# Substitutions in a minibinder against a minimal CRISPR polymerase domain

Our target was a minimal CRISPR polymerase domain-containing protein from an unclassified Flavobacterium.

Target sequence: MHNIYIRIDCDNVGDKIEFALYNDDPETAQKISDSIKINIKWLIDNMNQISKGKVLLIGSDDILFETNEEFFNIQKLENLRQEFFMKTNITLSIGVGISIIDALTNLNIAKISGKNRIILNRHSL

Starting binder: QNDDVRKRIAELFDEFGDDDEGGDQIEAFVDVLLNSTPEEREDFYDSIEIYDAESGTWVSVEDLDEEDQEEFEDFVDRIEEIIREAQ

The predicted pose of the binder on its target:
């Protein structure tokens, strides 16, 4: 039984906030920031529920989860990614791996290959 | 020596992402890279799959559109160049 690490990052958050500020609309910038905070909490609560794992790291728009292969379900993770977008209009890039480094590597591959996707190594899961 | 590799990797990550990568995580990534063999890295890259929600299946890098494939290949090439120059 292997641990599974899931690293999640919000796409283009800084750009969206900066765009609102360039348009002299600090209220929209604040709404975006508040929406992200609320929905990151929602995401964490649902990740805990579907994965029976634990949060190892919470950044400003970055999350690292630990679970194991028995509880990991890629379709449920994808559903949360889509639901987060429906709630926030912000896409998520996600890296999954059997080590923290593999998850980080796959997250960065998600970001460079177009963002808004889940990357993993199938034969490792 | 390792400081130079770490700096170059950090610059690469900044080019493709936000300022959300931590320094400790970059150091761990660099350590793995410098202690891996070319074959180990090739096996890792070859095993990467992306979930395609429209089809409900996993696709390889070769199945991505051409622009995304080029960005992935450029990322891999730049990492391998950094490692090669450090050795």
């Amino acid at each position: 039984m292997h641990n599974i690490y899931i690293r999640i990052d919000c796409d283009n958050v800084g750009d969206k906030i900066e765009f609102a500020l360039y348009n002299d609309d600090p209220e929209t910038a604040q709404k975006i920031s508040d929406s992200i905070k609320i929905n990151i909490k929602w995401l964490i609560d649902n990740m805990n529920q579907i994965s029976k794992g634990k949060v190892l790291l919470i950044g400003s728009d970055d999350i690292l989860f630990e679970t194991n292969e028995e509880f990991f379900n890629i379709q449920k993770l994808e559903n949360l990614r889509q639901e987060f977008f429906m709630k926030t209009n912000i896409t998520l890039s996600i890296g999954v791996g059997i080590s923290i480094i593999d998850a980080l590597t796959n997250l960065n591959i998600a970001k460079i290959s177009g963002k808004n996707r889940i990357i993993l190594n199938r034969h490792s899961l | 020596q390792n400081d130079d590799v770490r700096k170059r990797i950090a610059e690469l990550f900044d080019e493709f992402g936000d300022d959300d990568e931590g320094g400790d995580q970059i150091e761990a990534f660099v350590d793995v890279l410098l202690n891996s063999t070319p074959e180990e890295r090739e096996d890792f890259y070859d095993s990467i799959e992306i979930y395609d929600a429209e089809s409900g299946t996993w696709v390889s890098v070769e199945d991505l559109d051409e622009e995304d494939q080029e960005e992935f290949e450029d990322f891999v090439d730049r990492i391998e160049e950094i490692i090669r120059e450090a050795q």

Every structure and outcome here was computed, and none was measured in an experiment.

## Trial 1: F16S + G17A + I50E

We began with F16S + G17A + I50E, which ranked lower than the starting design, our baseline. In the binder's first helix, F16 had rested on target I112, while G17 had no steady partner. On the first strand, I50 had lain against target R117 and I119. The variant could not be placed reliably, perhaps because two hydrophobic side chains had turned polar.

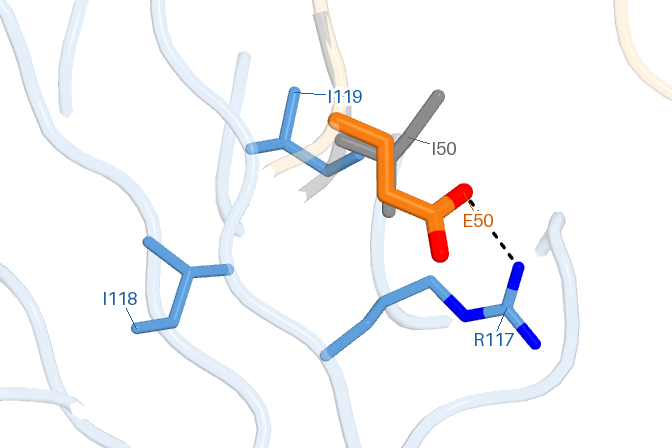
I50E beside target R117, I118 and I119, with the old side chain gray, the new one orange and target residues blue. These views use one predicted model apiece and draw its polar contacts as dashes; the text counts only contacts that most of the models share.

## Trial 2: I48N + L64R + F75W

I48N + L64R + F75W was predicted to bind more weakly. The binder's strand residue I48 and fourth-helix F75 had shared target I109, with F75 also reaching I112; loop residue L64 only grazed the target. A polar amide or a bulkier ring might have disturbed this hydrophobic patch, but the pose was too uncertain to tell.

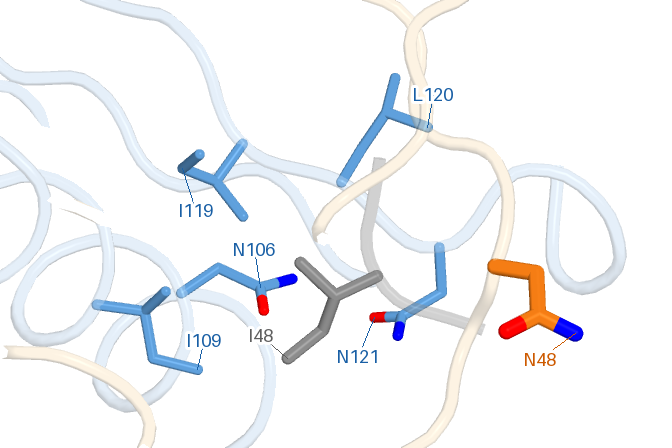
I48N, overlaid on the earlier pose, near target I109 and I119.

## Trial 3: F44I + A53L

The pair F44I + A53L ranked below the baseline. F44, in the binder's third helix, had contacted target D102, T105 and N121, and loop residue A53 had touched target E78. Without a dependable model, neither substitution could be singled out.

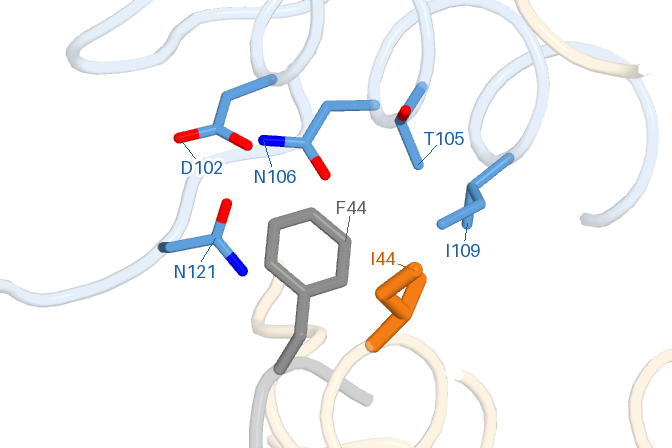
F44I near target D102, T105 and N121.

## Trial 4: F44T

F44T alone ranked lower and yielded no convincing complex. Threonine could still offer the backbone hydrogen bond to target N121, so this baseline probably relied on the ring's packing.

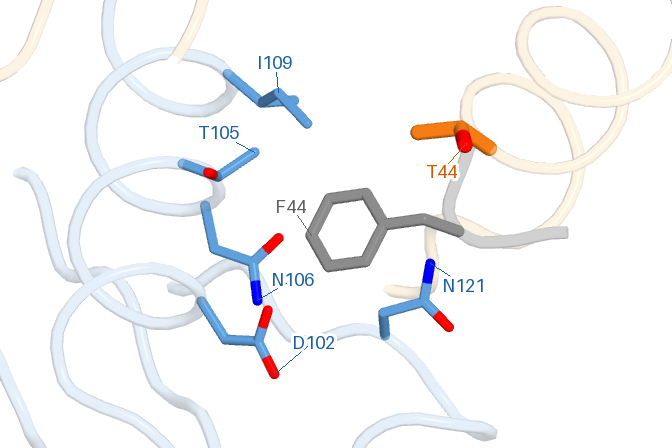
F44T near target D102, T105 and N121.

## Trial 5: E49D + F72W

Weaker binding was predicted for E49D + F72W. Binder E49, on the first strand, had paired its backbone with target L120 and formed a salt bridge with R122. F72, in the fourth helix, had leaned on target I109. Aspartate's shorter reach or tryptophan's bulk could have mattered, though no clear pose emerged.

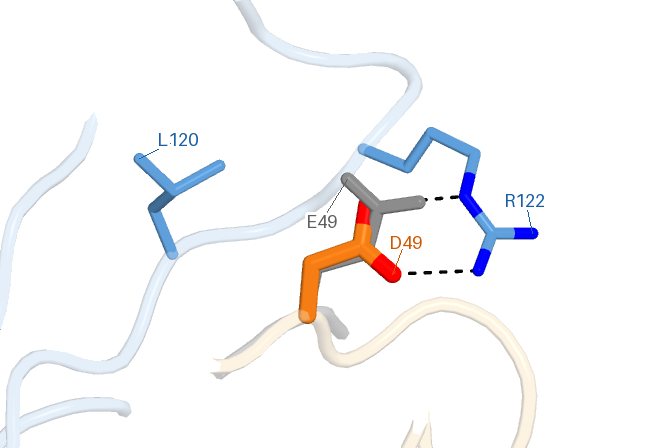
E49D beside target L120 and R122.

## Trial 6: E49L

E49L was predicted to bind more tightly and became the baseline. Leucine gave up the salt bridge but kept the backbone pairing, and it packed against target L120 as well as R122. Binder W58 gained target I118 and L125, while F44 lost D102 and F75 lost I109. Nonpolar packing apparently served this spot better than a charge pair.

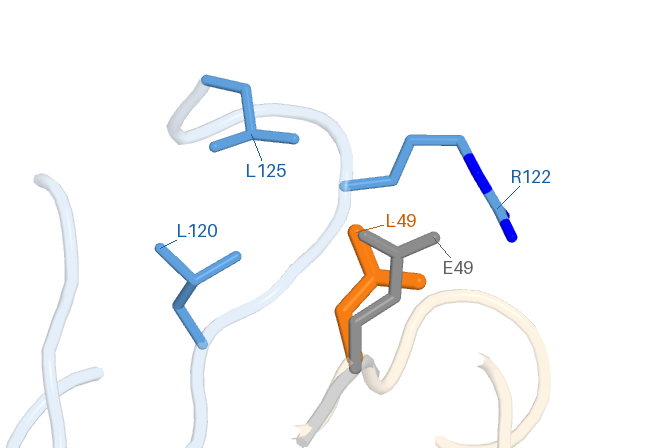
E49L beside target L120, R122 and L125.

## Trial 7: Q25D + S47G

Q25D + S47G ranked higher, and both were carried forward. In the binder's second helix, aspartate kept glutamine's contact with target L104 and added a salt bridge to R7, a plausible source of the gain. At the end of the third helix, glycine lost serine's hydrogen bond to target N121 but retained the backbone bond to R122. Binder V32 and F44 replaced W58 against target L125, and binder D43 reached H123.

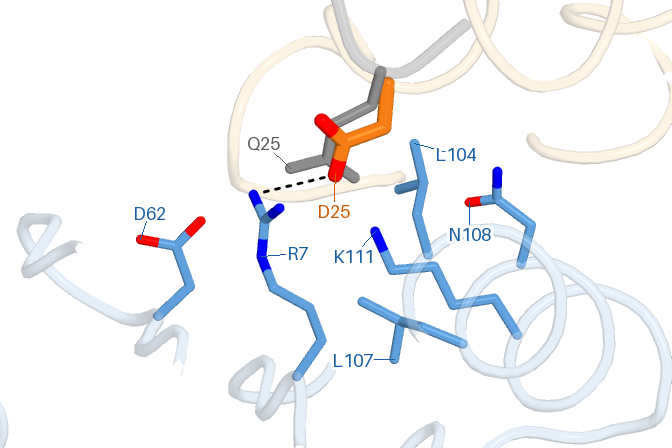
Q25D among target R7, D62 and L104.

## Trial 8: E21I + A28L + L49F

E21I + A28L + L49F ranked far lower, with no trustworthy pose. The binder's loop residue E21 and second-helix A28 had only brushed the target, whereas L49 had fitted against target L120 and R122. Larger side chains at 28 or 49 may have crowded the interface.

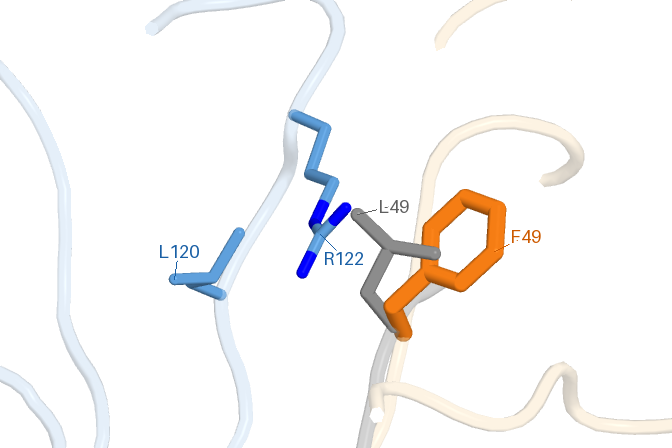
L49F beside target L120 and R122.

## Trial 9: Y51W + L64I

With Y51W + L64I, predicted binding tightened, giving a new baseline. On the binder's first strand, tryptophan preserved tyrosine's packing against target I74 and E78 and its backbone bond to I118. I64 just skimmed target S113 and R117. Elsewhere, binder F72 gained target I112, and binder D20 no longer sat near the like-charged target D61. Those shifts may have helped, since the substituted positions themselves explained little.

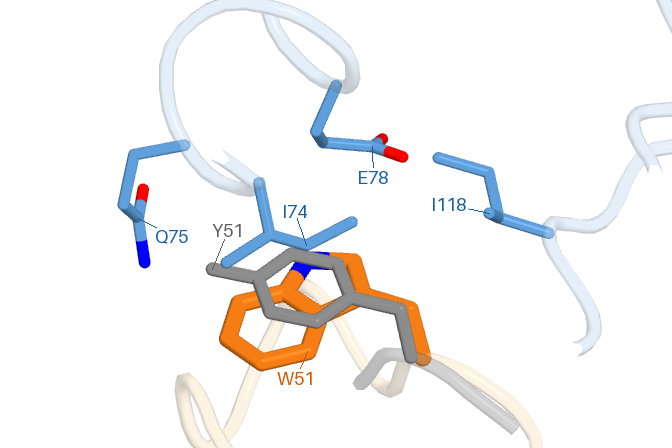
Y51W near target I74, E78 and I118.

## Trial 10: D18Q + F44T + D46N

D18Q + F44T + D46N ranked higher and was adopted. Binder Q18, in a loop, settled against target K111, which aspartate had scarcely reached. In the third helix, T44 and N46 kept their backbone bonds to target N121 and R122. Yet the ring's packing on target T105, I109, N121 and L125 vanished, as did binder V32's contact with L125.

Recall that F44T alone had ranked lower. Its effect seemed to depend on the surrounding sequence, perhaps including the removal of two negative charges here.

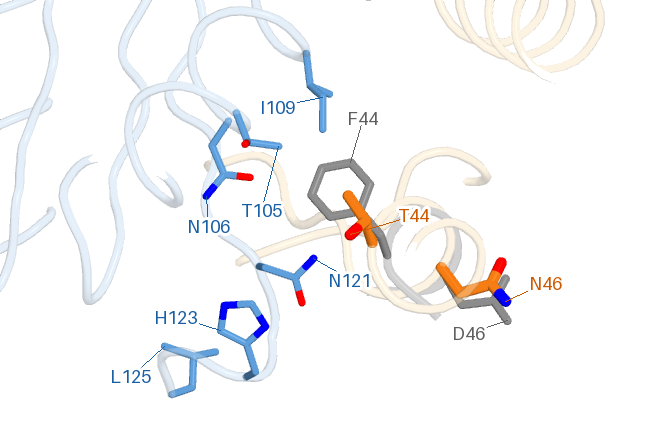
F44T + D46N near target T105, N121 and L125.

## Trial 11: G47N + L49F

Much weaker binding was predicted for G47N + L49F. Binder G47 and L49 had made backbone bonds to target R122 and L120, and the variant found no well-defined position. L49F had now featured in two steep drops, suggesting a poor fit for the ring, although it was never tested alone.

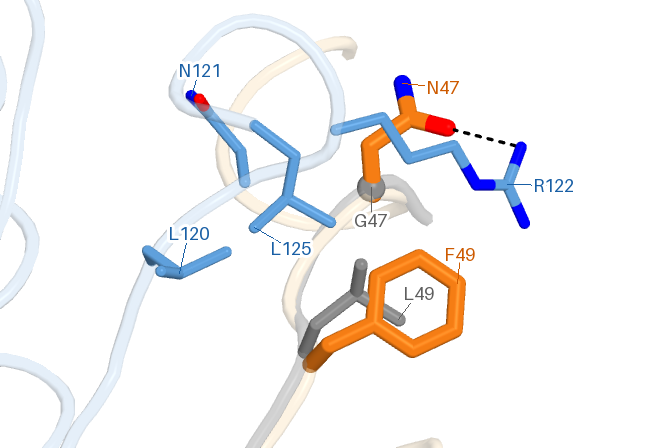
G47N + L49F along target L120, N121 and R122.

## Trial 12: D25E

D25E ranked about level with the baseline and was not kept. The longer side chain retained the salt bridge to target R7 and added one to K111, and the residue gained a backbone hydrogen bond to N108. It also approached acidic target D9, with D62 already close, so attraction and repulsion may have cancelled.

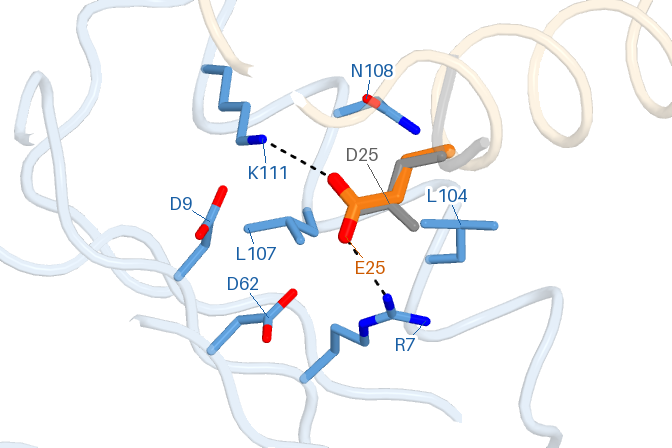
D25E among target R7, D9, D62 and K111.

## Trial 13: A28Y + G47E + W51L

A28Y + G47E + W51L fell far down the ranking. Binder A28 had by now nestled against target L104, G47 had bonded to R122, and W51 had covered I74 and E78. Enlarging two small residues while shrinking a large one could have spoiled the fit, but no credible complex was available to check.

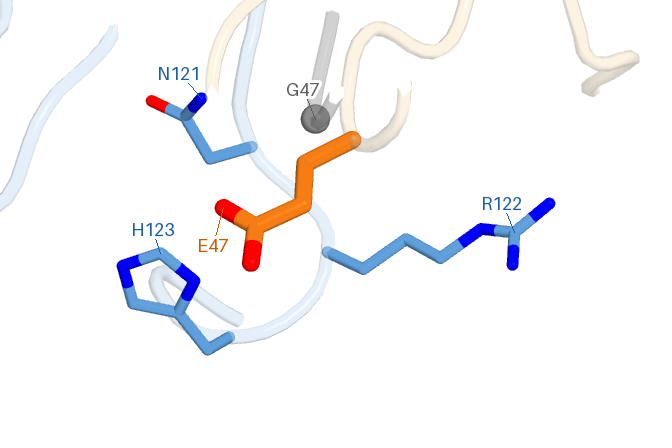
G47E near target N121, R122 and H123.

## Trial 14: F29Y + I48K + L49I

F29Y + I48K + L49I was predicted to bind far more weakly, and its placement was unresolved. Binder F29, in the second helix, had contacted target T105, N108 and I109. L49 had met target L120 and R122, and I48 had packed against I109 and I119. Putting a charge against those isoleucines was a likely cost, though not an isolated one.

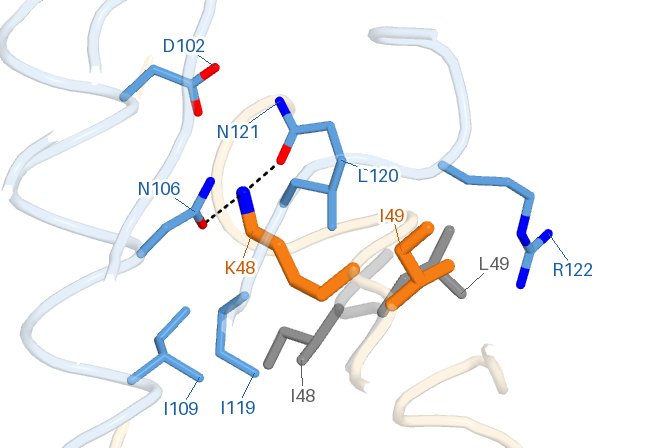
I48K + L49I near target I109, I119, L120 and R122.

## Trial 15: I64V + F72A

I64V + F72A ranked far below the baseline and lacked a reliable pose. Binder I64 had been peripheral, but F72 had spanned target I109, I112 and S113. Alanine could hardly cover that surface, making it the likelier cause.

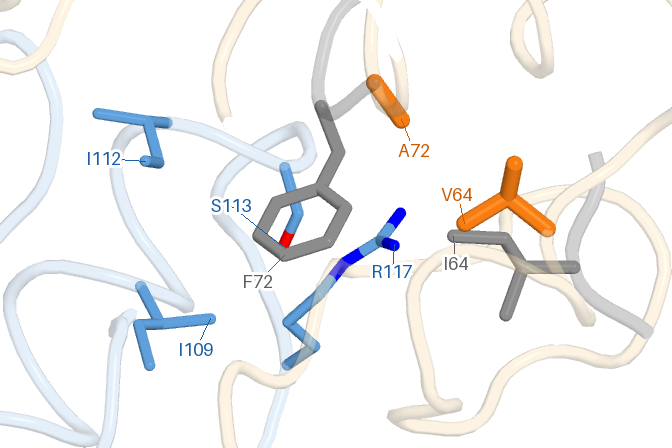
I64V + F72A, overlaid on the earlier pose, near target I109, I112, S113 and R117.

## Trial 16: G17A

G17A by itself was predicted to bind more tightly and became the baseline. Glycine had made only glancing contact with target K115; alanine formed a backbone hydrogen bond to it and packed against K111. Binder F13 gained target K111 and F16 regained I112, while Q18 lost K111. Alanine favors helices and may have steadied this one. In hindsight, its companions in trial 1 probably caused that drop.

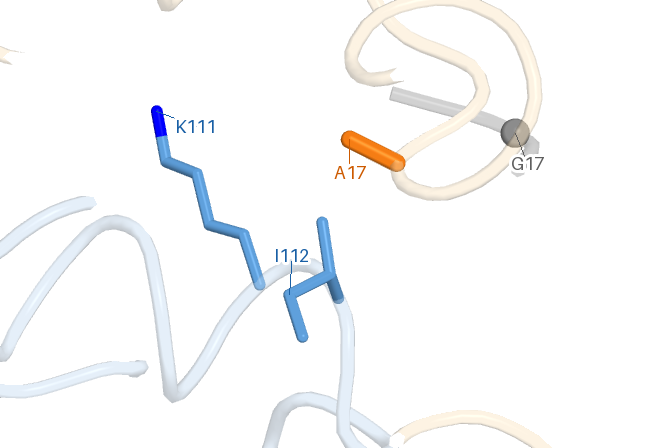
G17A beside target K111 and I112.

## Trial 17: I48L + A53S + D77A

I48L + A53S + D77A left the ranking essentially unchanged, so the baseline stood. Binder L48 kept target I109 but lost I119, S53 added a hydrogen bond to target E78, and fourth-helix position 77 still had no steady partner. Binder F72 lost target I112, while binder D19 and D20 neared the acidic target D15 and D11. These costs may have offset the new bond.

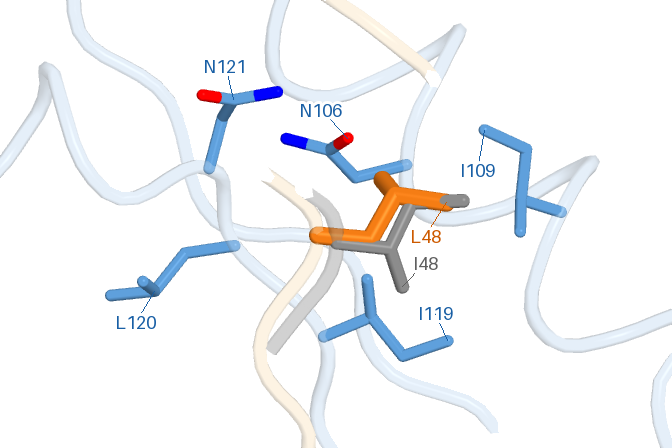
I48L near target I109 and I119.

## The final design and what the target favors

The best design came from trial 16 and carried G17A + D18Q + Q25D + F44T + D46N + S47G + E49L + Y51W + L64I. It ranked far above the start, with a confidently modelled interface.

Final binder: QNDDVRKRIAELFDEFAQDDEGGDDIEAFVDVLLNSTPEEREDTYNGILIWDAESGTWVSVEDIDEEDQEEFEDFVDRIEEIIREAQ

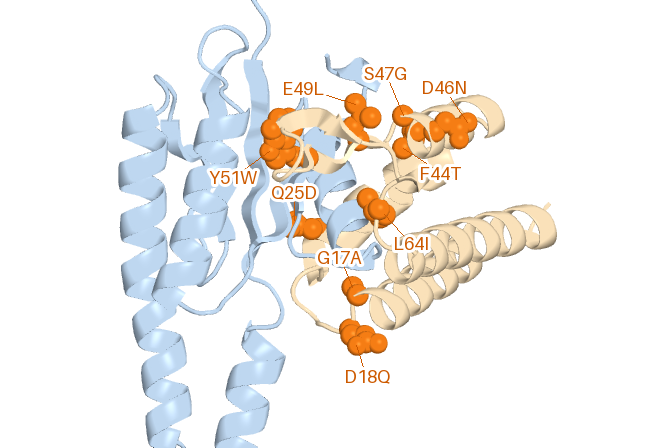
The final complex, with the target pale blue, the binder pale orange and side chains that differ from the start as orange spheres.

The predictions favored a binder whose backbone paired with the target's strand, through positions 49 and 51 to L120 and I118, with further bonds from 44, 46 and 47 to N121 and R122. Leucine suited 49, and aromatic residues at 51 and 58 covered target I74. Hydrophobic side chains at binder 48 and 50 met target I119, while phenylalanines at 13, 16, 29, 72 and 75 lined the target helix from T105 to I112.

Around that core, the models favored alanine at binder 17 and an acid at 25 facing target R7, and they retained binder D68 opposite R117. Position 44 accepted threonine only in a later combination.

The changes to avoid were polar residues at 16, 48 or 50, bulk at 28, anything larger than serine at 47, phenylalanine at 49, and alanine or tryptophan at 72. These predictions came from combined substitutions, so each remained tentative for its individual position.